The target is the histidine phosphatase family protein from Dermacoccus, and the binder is a minibinder of 73 residues.

Target sequence: MSENVRRLVLLRHATAEPDGREGDESRELTAHGLDEAARAGEWLRENDLLGEAVLCSPAARTRQTWAAIQEATGHGVLITMEPAIYEADVDSLLSVVRDLDATAPEAQTAVIVGHAPGIPALAYELVAGAGDAGDLETLTRGFVPASAAVVAFEGGWGDVARGAGDLLDVRAGGL

Starting binder sequence: DDYDIDVDDDSEFEIEVFINGKLIPISPVPASVLKAMGVPKSLIKRMLYYPLMGFIEVDGERRIITQIRRIKQ

A model of the two together, with the target as the first chain:
């Protein structure tokens, strides 16, 4: 049994243009989305949630979201582009998180930059729908672009499973 | 087979750089130029093996590389 508590930050990309020149993966952030991402980054920094491991969907909008966060915060970790995150369902996202046990076993905080509905759905399932009522409301009904959910776990990344987490916070994106 | 990627000074790449909120492709960029920007061959090999975002320095300013790929041999 691990004595460590780990934090998983589940971040939805910021507001993107409705179309991309080369299909869905090429959709870029709006000017407003860039501002949203920077503000999300400042919130993550203020709460010591920028993390030691960052996994990002390869979509343009997720790459831009984290690039804007890095610009705003100066957070200098290299991040992994993980194709499995792109519009992933819950099972795929869970597998990505569990694989951190092999790739970043010492990370105390990890960030996943991905998409709805998978990101908020994973957060909800990890905590089995339990948590602060306001946070759950935001998670299920107001998880707009640039929103983040923070889930805590005891043990290693390989122990992450449905119902094993505690919902620490949910930050609504937007203005 | 991990990091078994051959990169010479003349190896050429396309990089994508985050500039003023936009993803700007720059091609071709030789490995020697990437080294001068703060990306040594070892990091290039890592970035090709693991798609990673990294940093370069251009005229004293830090810029973010959001993608890198090899252009032919």
């Amino acid at each position: 049994m691990s004595e460590n508590v780990r934090r998983l930050v589940l971040l939805r990309h910021a507001t993107a243009e409705p179309d991309g020149r080369e299909g869905d993966e090429s959709r870029e952030l709006t000017a407003h989305g860039l501002d949203e991402a920077a503000r999300a980054g400042e919130w993550l920094r203020e709460n010591d949630l920028l993390g030691e491991a960052v996994l990002c969907s390869p979509a343009a909008r997720t790459r831009q979201t984290w690039a804007a966060i890095q610009e705003a915060t100066g957070h200098g970790v290299l991040i992994t582009m993980e194709p499995a995150i792109y519009e992933a369902d819950v099972d795929s996202l869970l597998s990505v998180v569990r694989d951190l046990d092999a790739t970043a076993p010492e990370a105390q905080t990890a960030v996943i930059v991905g998409h709805a509905p998978g990101i908020p759905a994973l957060a909800y399932e990890l905590v089995a729908g339990a948590g602060d009522a306001g946070d759950l409301e935001t998670l299920t009904r107001g998880f707009v672009p640039a929103s983040a959910a923070v889930v805590a776990f005891e043990g290693g990344w390989g122990d992450v499973a449905r119902g094993a987490g505690d919902l620490l916070d949910v930050r609504a994106g937007g203005l | 087979d991990d990091y078994d990627i051959d990169v010479d000074d003349d190896s050429e790449f396309e990089i994508e750089v985050f500039i003023n909120g936009k993803l700007i492709p720059i091609s071709p960029v030789p490995a020697s130029v990437l080294k001068a920007m703060g990306v040594p061959k070892s990091l290039i090999k890592r970035m090709l093996y693991y798609p990673l975002m990294g940093f370069i320095e251009v005229d004293g300013e830090r810029r973010i590389i959001t993608q890198i790929r090899r252009i032919k041999q």

The structures and the changes in binding described here all come from a computational model; none of them was observed in an experiment.

## F18K

The starting design served as the first baseline. In this variant, F18 on the binder's first strand was replaced by lysine. The phenylalanine had lain against L34, Q64, A67, A68 and E71 of the target, a patch made mostly by helices and rich in small apolar side chains.

The F18K variant was predicted to show much weaker binding than the baseline, which therefore kept F18.

The model gave no dependable placement for K18, so its new contacts cannot be read. A likely reason for the drop is that a charged, flexible side chain is a poor substitute for an aromatic ring beside L34, A67 and A68.

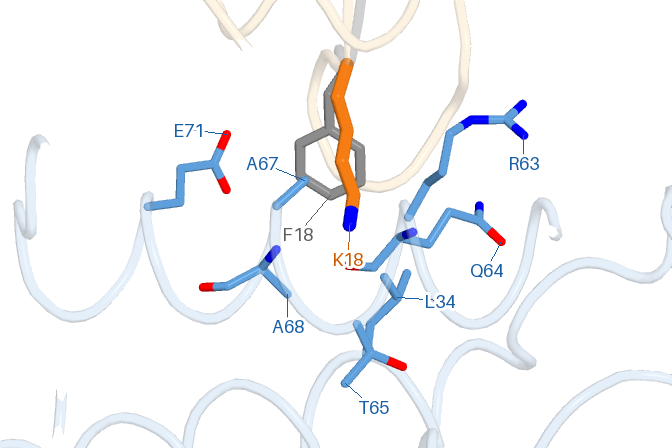
Close-up of F18K laid onto the earlier design's pose, with the old side chain in gray, the new one in orange and the target's residues, among them L34, Q64, A67, A68 and E71, in blue. Throughout, dashed lines are the polar contacts of just the one model drawn; the description keeps to bonds found in a majority of the models.

## E16R

E16 sits two residues before F18 on the same binder strand. In the baseline it formed a salt bridge with R63 of the target. The substitution put arginine there, reversing the charge.

For the E16R variant, the predicted binding affinity declined sharply, and E16 stayed in the baseline.

R16 had no reliable position in the model. The probable cause is simple: two positive side chains, R16 and the target's R63, would repel each other where opposite charges had attracted.

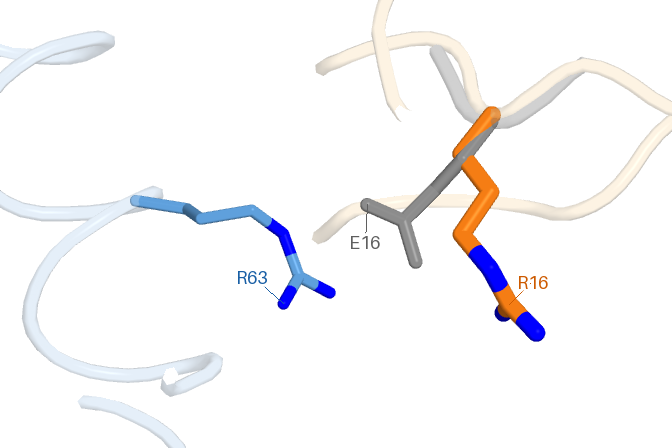
Close-up of E16R laid onto the earlier design's pose, with R63 of the target.

## F55P

F55 lies on the binder's third strand, where its ring rested on Q70 and G76 of the target. This substitution exchanged it for proline, which is smaller, more rigid and not aromatic.

With F55P, predicted binding came out stronger than for the baseline. The substitution was carried forward, and P55 became part of the new baseline.

P55 kept the contact with G76 and gave up the one with Q70. Elsewhere, the binder's M53 now touched W66 of the target, and the binder's I64 reached Q70. The gain may come from the smaller side chain letting these neighbors settle closer, though the contacts only suggest this.

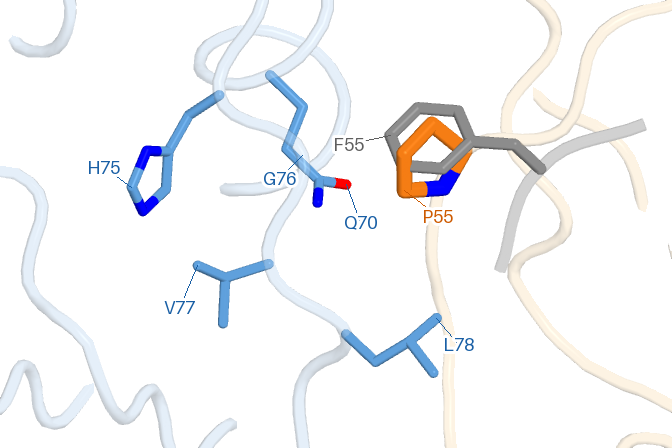
Close-up of F55P, with Q70, H75, G76, V77 and L78 of the target.

## L23I

L23, on the binder's second strand, rested on A60 and Q64 of the target. Isoleucine has the same number of carbon atoms and is just as apolar, but it branches closer to the backbone.

The L23I variant was predicted to show weaker binding than the baseline, so L23 was retained.

The contacts do not account for this. I23 still met A60 and Q64 and added R63, while the neighboring K22 of the binder gained a salt bridge with E28 of the target. Perhaps the different shape of the side chain fits less well, but the contact list cannot confirm it.

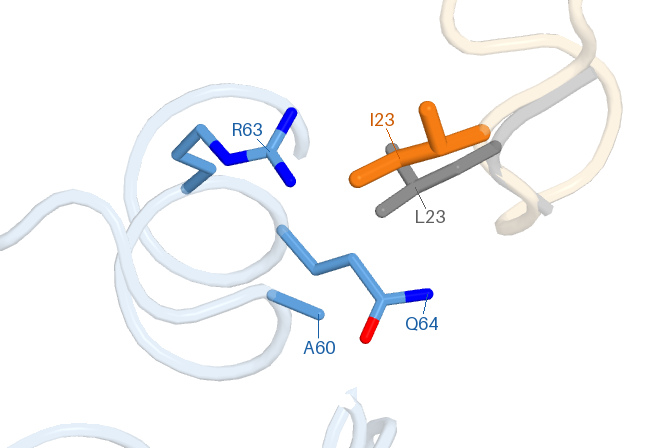
Close-up of L23I, with A60, R63 and Q64 of the target.

## R62Q

R62 is on the binder's fourth strand. Its side chain hydrogen-bonded to the backbone of G74 in a target loop and also lay against that glycine. Glutamine is shorter and uncharged but can still form hydrogen bonds.

For the R62Q variant, the predicted binding affinity held steady. With no gain to carry forward, the baseline kept R62.

Q62 lost the contacts with G74 and made only a slight one with Q70. The model apparently attached little weight to this particular hydrogen bond, which sits at a loop and not among the helical residues around F18.

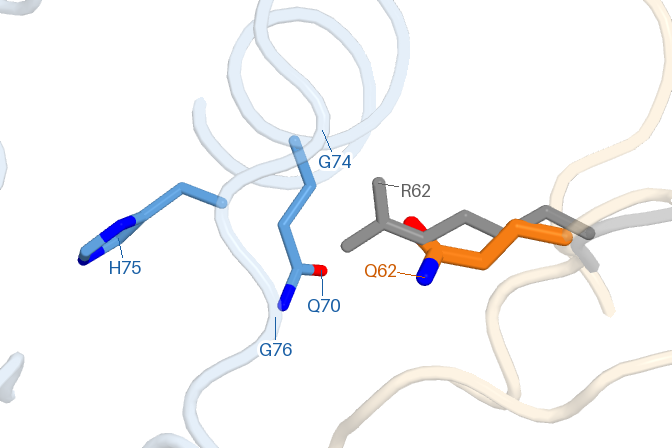
Close-up of R62Q, with Q70, G74, H75 and G76 of the target.

## E16D + F18H

Two positions on the binder's first strand changed together. E16, the partner of R63, became aspartate, which keeps the negative charge on a shorter side chain. F18, which covered L34, Q64, A67, A68 and E71, became histidine, which is aromatic but more polar.

With E16D + F18H, predicted binding came out much weaker than for the baseline, and neither substitution was kept.

Neither new residue was placed with confidence. The shorter acid may not reach R63 as well, and the more polar ring may suit the apolar patch less, but the pair cannot be separated.

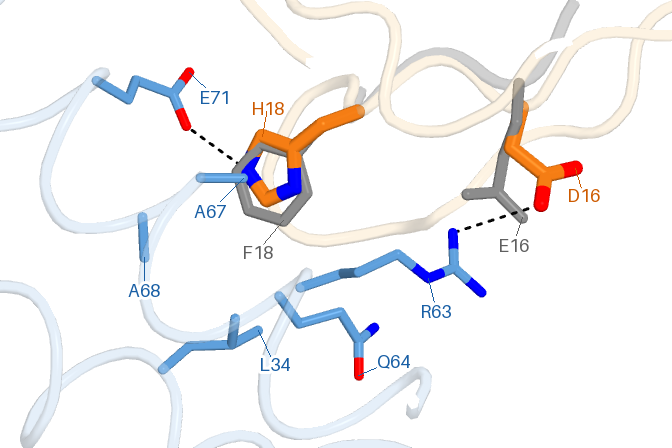
Close-up of E16D and F18H, with L34, R63, Q64, A67, A68 and E71 of the target.

## G21N + T66D

G21 sits in a binder loop, where its backbone hydrogen-bonded to Q64 of the target. T66, on the fourth strand, made only glancing contact with R63, A67 and M81. The first became asparagine and the second aspartate.

The G21N + T66D variant was predicted to show much weaker binding than the baseline, which was left unchanged.

The model was unsure of both new side chains. Asparagine brings bulk where glycine had none, and aspartate brings a charge close to the apolar A67 and M81. Either could have done the harm, and this variant does not say which.

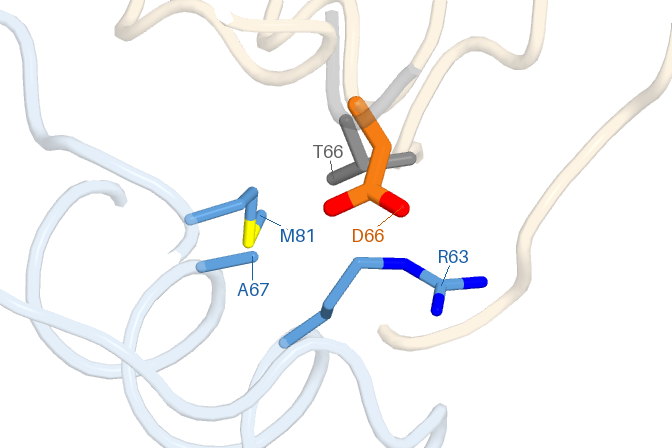
Close-up of T66D laid onto the earlier design's pose, with R63, A67 and M81 of the target.

## G21S

Here G21 changed alone, to serine, one of the smallest side chains available. The baseline glycine still offered its backbone hydrogen bond to Q64 of the target.

For the G21S variant, the predicted binding affinity declined, though not drastically. G21 remained in place.

S21 had no settled contacts in the model. Since even this small side chain came at a cost, the loop probably has little room for one, or depends on glycine's flexibility.

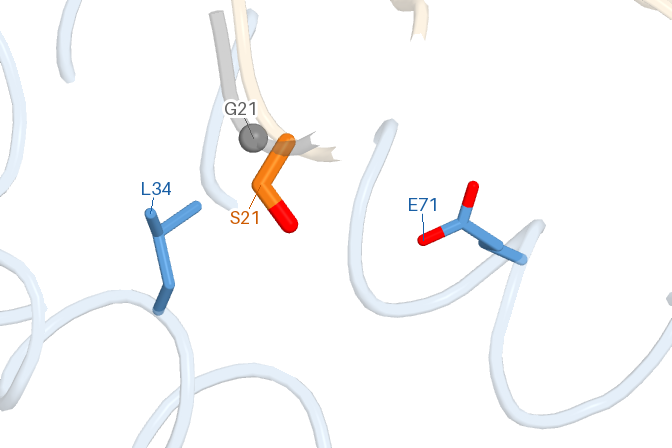
Close-up of G21S, with L34 and E71 of the target.

## E16Q + P55W

E16, still bridged to R63 of the target, became glutamine, which is similar in size but has no charge. P55, which had entered the baseline in place of phenylalanine and touched G76, became tryptophan, the largest side chain.

With E16Q + P55W, predicted binding came out much weaker than for the baseline. Both E16 and P55 were kept.

Neither Q16 nor W55 had a trustworthy position. Losing the charge opposite R63 and crowding the G76 loop with a large ring are both plausible causes, and their shares are unknown.

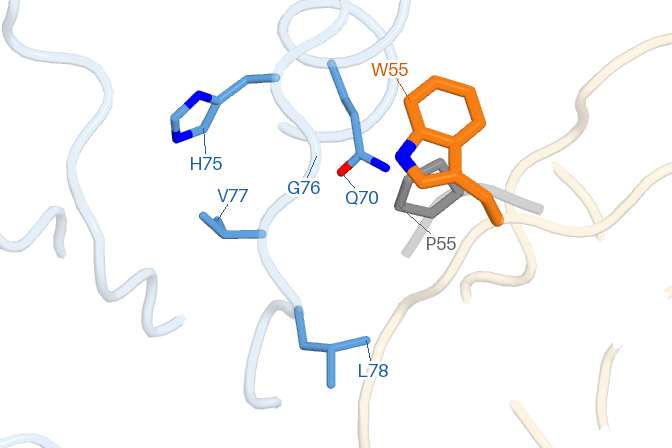
Close-up of P55W, with Q70, H75, G76, V77 and L78 of the target.

## E16L + I64K

E16 changed once more, this time to leucine, which is apolar and cannot form a salt bridge with R63. On the fourth strand, I64 became lysine. In the baseline, that isoleucine lay against A67, Q70 and E71 of the target.

The E16L + I64K variant was predicted to show much weaker binding than the baseline, and neither substitution was adopted.

No dependable contacts were modelled for L16 or K64. The two changes in effect misplace polarity, putting an apolar side chain opposite a charged one and a charged side chain beside A67. Which mattered more cannot be told.

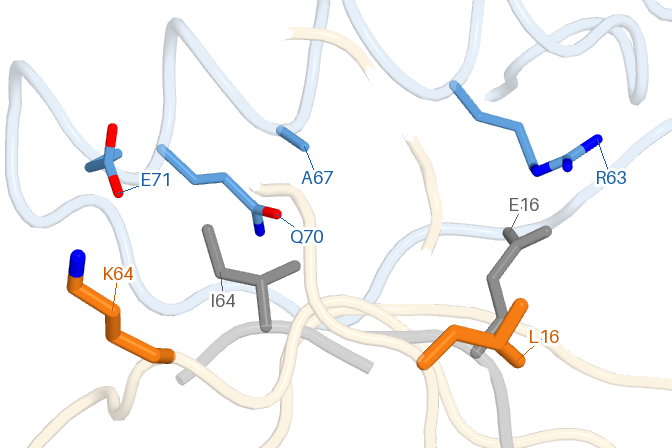
Close-up of E16L and I64K laid onto the earlier design's pose, with R63, A67, Q70 and E71 of the target.

## F18M

F18 was replaced by methionine, which is apolar like phenylalanine but flexible and without a ring. The baseline residue still covered L34, Q64, A67, A68 and E71 of the target.

For the F18M variant, the predicted binding affinity declined, and F18 was retained.

M18 held on to Q64, A67, A68 and E71 but lost L34. Two other contacts also disappeared: P55 with G76, and I64 with E71. Methionine probably fills the patch less completely than the aromatic ring does.

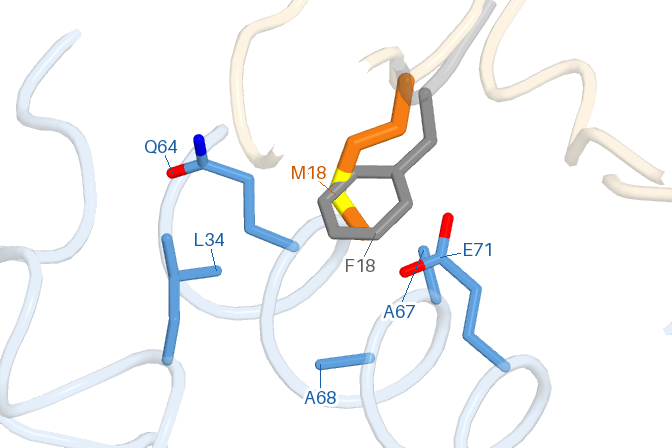
Close-up of F18M, with L34, Q64, A67, A68 and E71 of the target.

## R62N

R62, whose side chain hydrogen-bonded to the backbone of G74 and lay against it, became asparagine. This is one carbon shorter than the glutamine seen earlier at the same position.

With R62N, predicted binding came out weaker than for the baseline, so the arginine stayed.

N62 made no lasting contact with the target. Loss of the G74 contacts is not a full explanation, because glutamine lost them too and was predicted to bind about as well as arginine. The shorter reach of asparagine may be what separates the two.

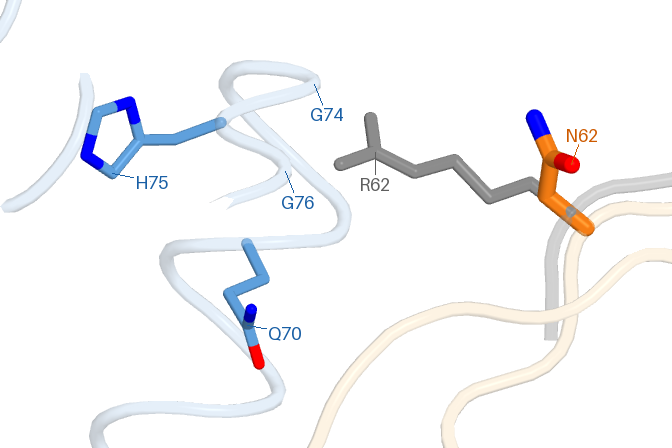
Close-up of R62N, with Q70, G74, H75 and G76 of the target.

## P51R

P51 is in a binder loop just before the third strand. It shared a backbone-to-backbone hydrogen bond with M81 of the target and rested on that residue's side chain. Arginine is longer and positively charged.

The P51R variant was predicted to show much stronger binding than the baseline. R51 was carried forward into a new baseline.

R51 preserved the backbone hydrogen bond and the contact with M81, and it extended to P83. The adjacent L52 of the binder also came to rest on L78. The longer side chain, covering more of the target, is the likeliest source of the gain.

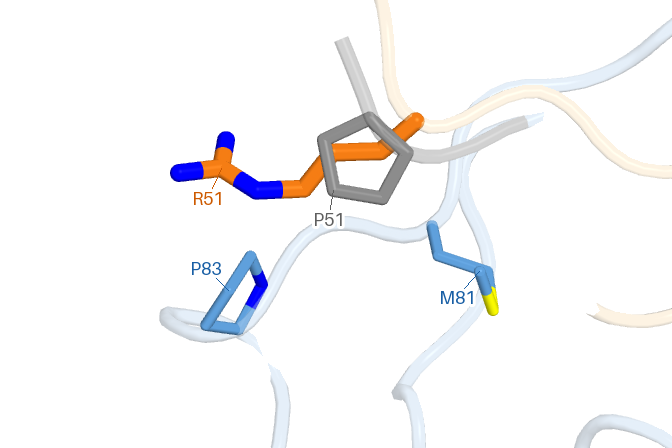
Close-up of P51R, with M81 and P83 of the target.

## D9E

D9 lies in a binder loop and had no lasting contact with the target. Glutamate carries the same charge on a side chain one carbon longer.

For the D9E variant, the predicted binding affinity held steady, and the baseline kept D9.

E9 had no lasting contact either. A conservative change this far from the target would be expected to matter little.

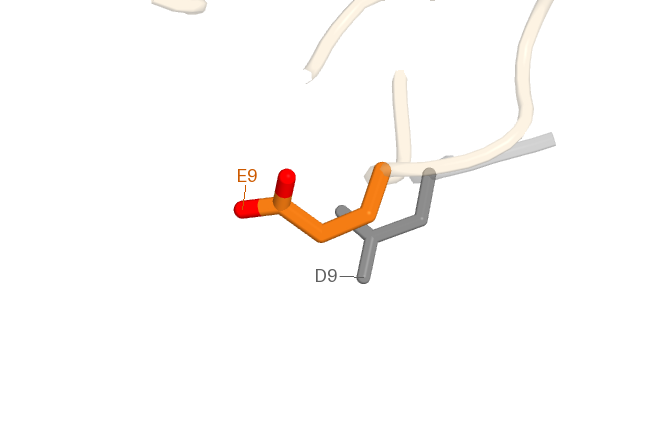
Close-up of D9E, with no target residue near enough to be drawn.

## Y50R + L52N

These two substitutions flanked R51. Y50, at the end of the binder's second helix, only grazed T80 of the target and became arginine. L52, on the third strand, lay against L78 and became asparagine.

With Y50R + L52N, predicted binding came out much weaker than for the baseline, which kept both original residues.

The contacts alone would not have suggested this. R50 lightly touched T80, M81 and T103, while N52 stayed against L78 and its side chain hydrogen-bonded to T80 and to the backbone of I79. Perhaps a polar residue is costly beside L78, but the two changes were not separated.

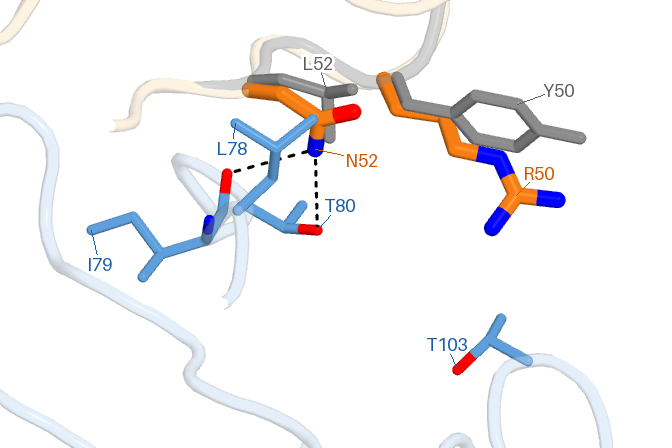
Close-up of Y50R and L52N, with L78, I79, T80 and T103 of the target.

## S27R

S27 is in a binder loop and had no steady contact with the target. Arginine is far larger and adds a positive charge.

The S27R variant was predicted to show binding on par with the baseline, and S27 was kept.

R27 found no steady partner on the target. Size and charge probably count for little at a position that does not meet the other protein.

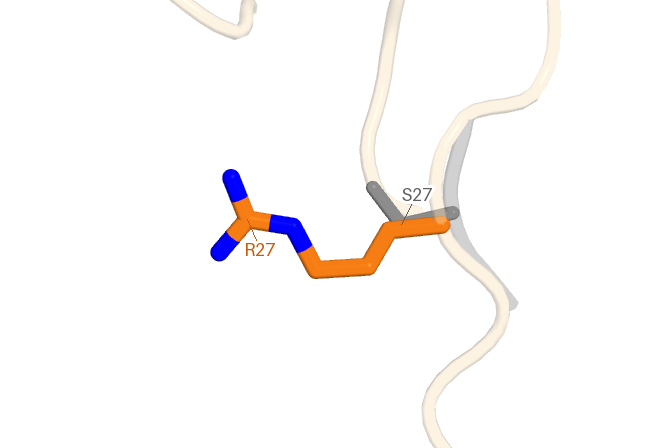
Close-up of S27R, with no target residue near enough to be drawn.

## M37L + D59N

M37, on the binder's first helix, became leucine, an exchange of one apolar residue for another. D59, in a loop, became asparagine, which removes a negative charge. Neither original residue had a steady contact with the target.

For the M37L + D59N variant, the predicted binding affinity improved, and both substitutions were carried forward.

L37 and N59 did not touch the target either. The one gain was elsewhere: R51 of the binder formed a salt bridge with E82 of the target. That may account for the improvement, but how two distant changes led to it is unclear, as is the share of each.

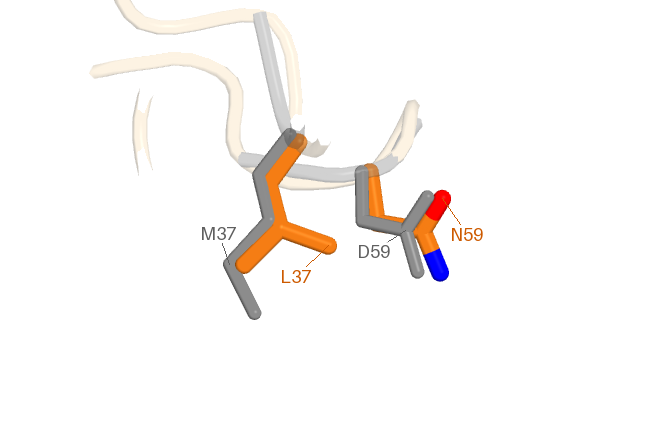
Close-up of M37L and D59N, with no target residue near enough to be drawn.

## The final design

The last baseline was the best design overall. It differs from the start by F55P, P51R, M37L and D59N, and its predicted binding is much stronger.

Final binder sequence: DDYDIDVDDDSEFEIEVFINGKLIPISPVPASVLKALGVPKSLIKRMLYYRLMGPIEVNGERRIITQIRRIKQ

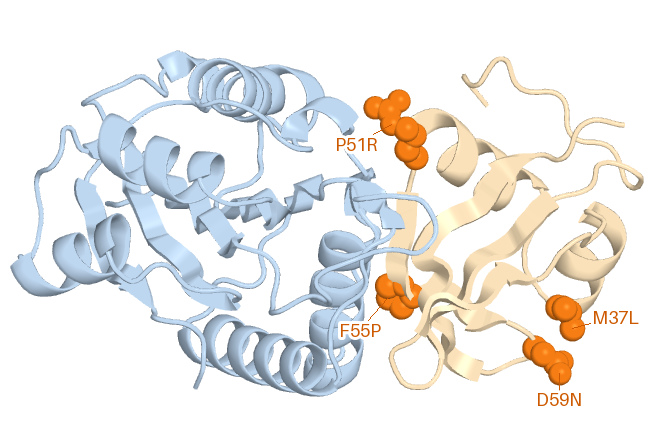
The whole final complex, with the target in pale blue, the binder in pale orange, and the side chains that differ from the start as orange spheres.

## What this target wants from a binder

The predictions favor an acid opposite R63 and an aromatic ring beside it. Glutamate at position 16 served best: reversing its charge alone was very costly, and aspartate, glutamine and leucine all appeared in variants that fared much worse, though always with a second change. At position 18, phenylalanine suited the patch around L34, A67 and A68. Methionine was a poorer substitute and lysine a very poor one, while histidine was seen only in a pair.

Position 21 favors glycine, whose backbone bonds to Q64; even serine weakened the prediction. Position 23 favors leucine over isoleucine. Position 64 probably needs an apolar residue against A67, but lysine there was seen only alongside a change at E16.

Along the target segment from G76 to P83, a compact proline at position 55 was favored over phenylalanine. A long, positively charged arginine at position 51 brought a large predicted gain, touching M81 and P83 and finally pairing with E82. Leucine at position 52 is best left alone, with some doubt because its replacement came with another. M53, which rests on A67, I79 and M81 and shares a backbone hydrogen bond with I79, was never varied.

Position 62 is more tolerant: glutamine matched arginine, but asparagine fell short. Away from the interface, changes at positions 9 and 27 made no clear difference, yet the pair at 37 and 59 helped, so distant positions cannot be dismissed. What to avoid is clearer: positive charge facing R63 or the apolar patch, and any side chain at position 21. Contact counts also mislead, since some variants gained contacts and were still predicted to bind less well.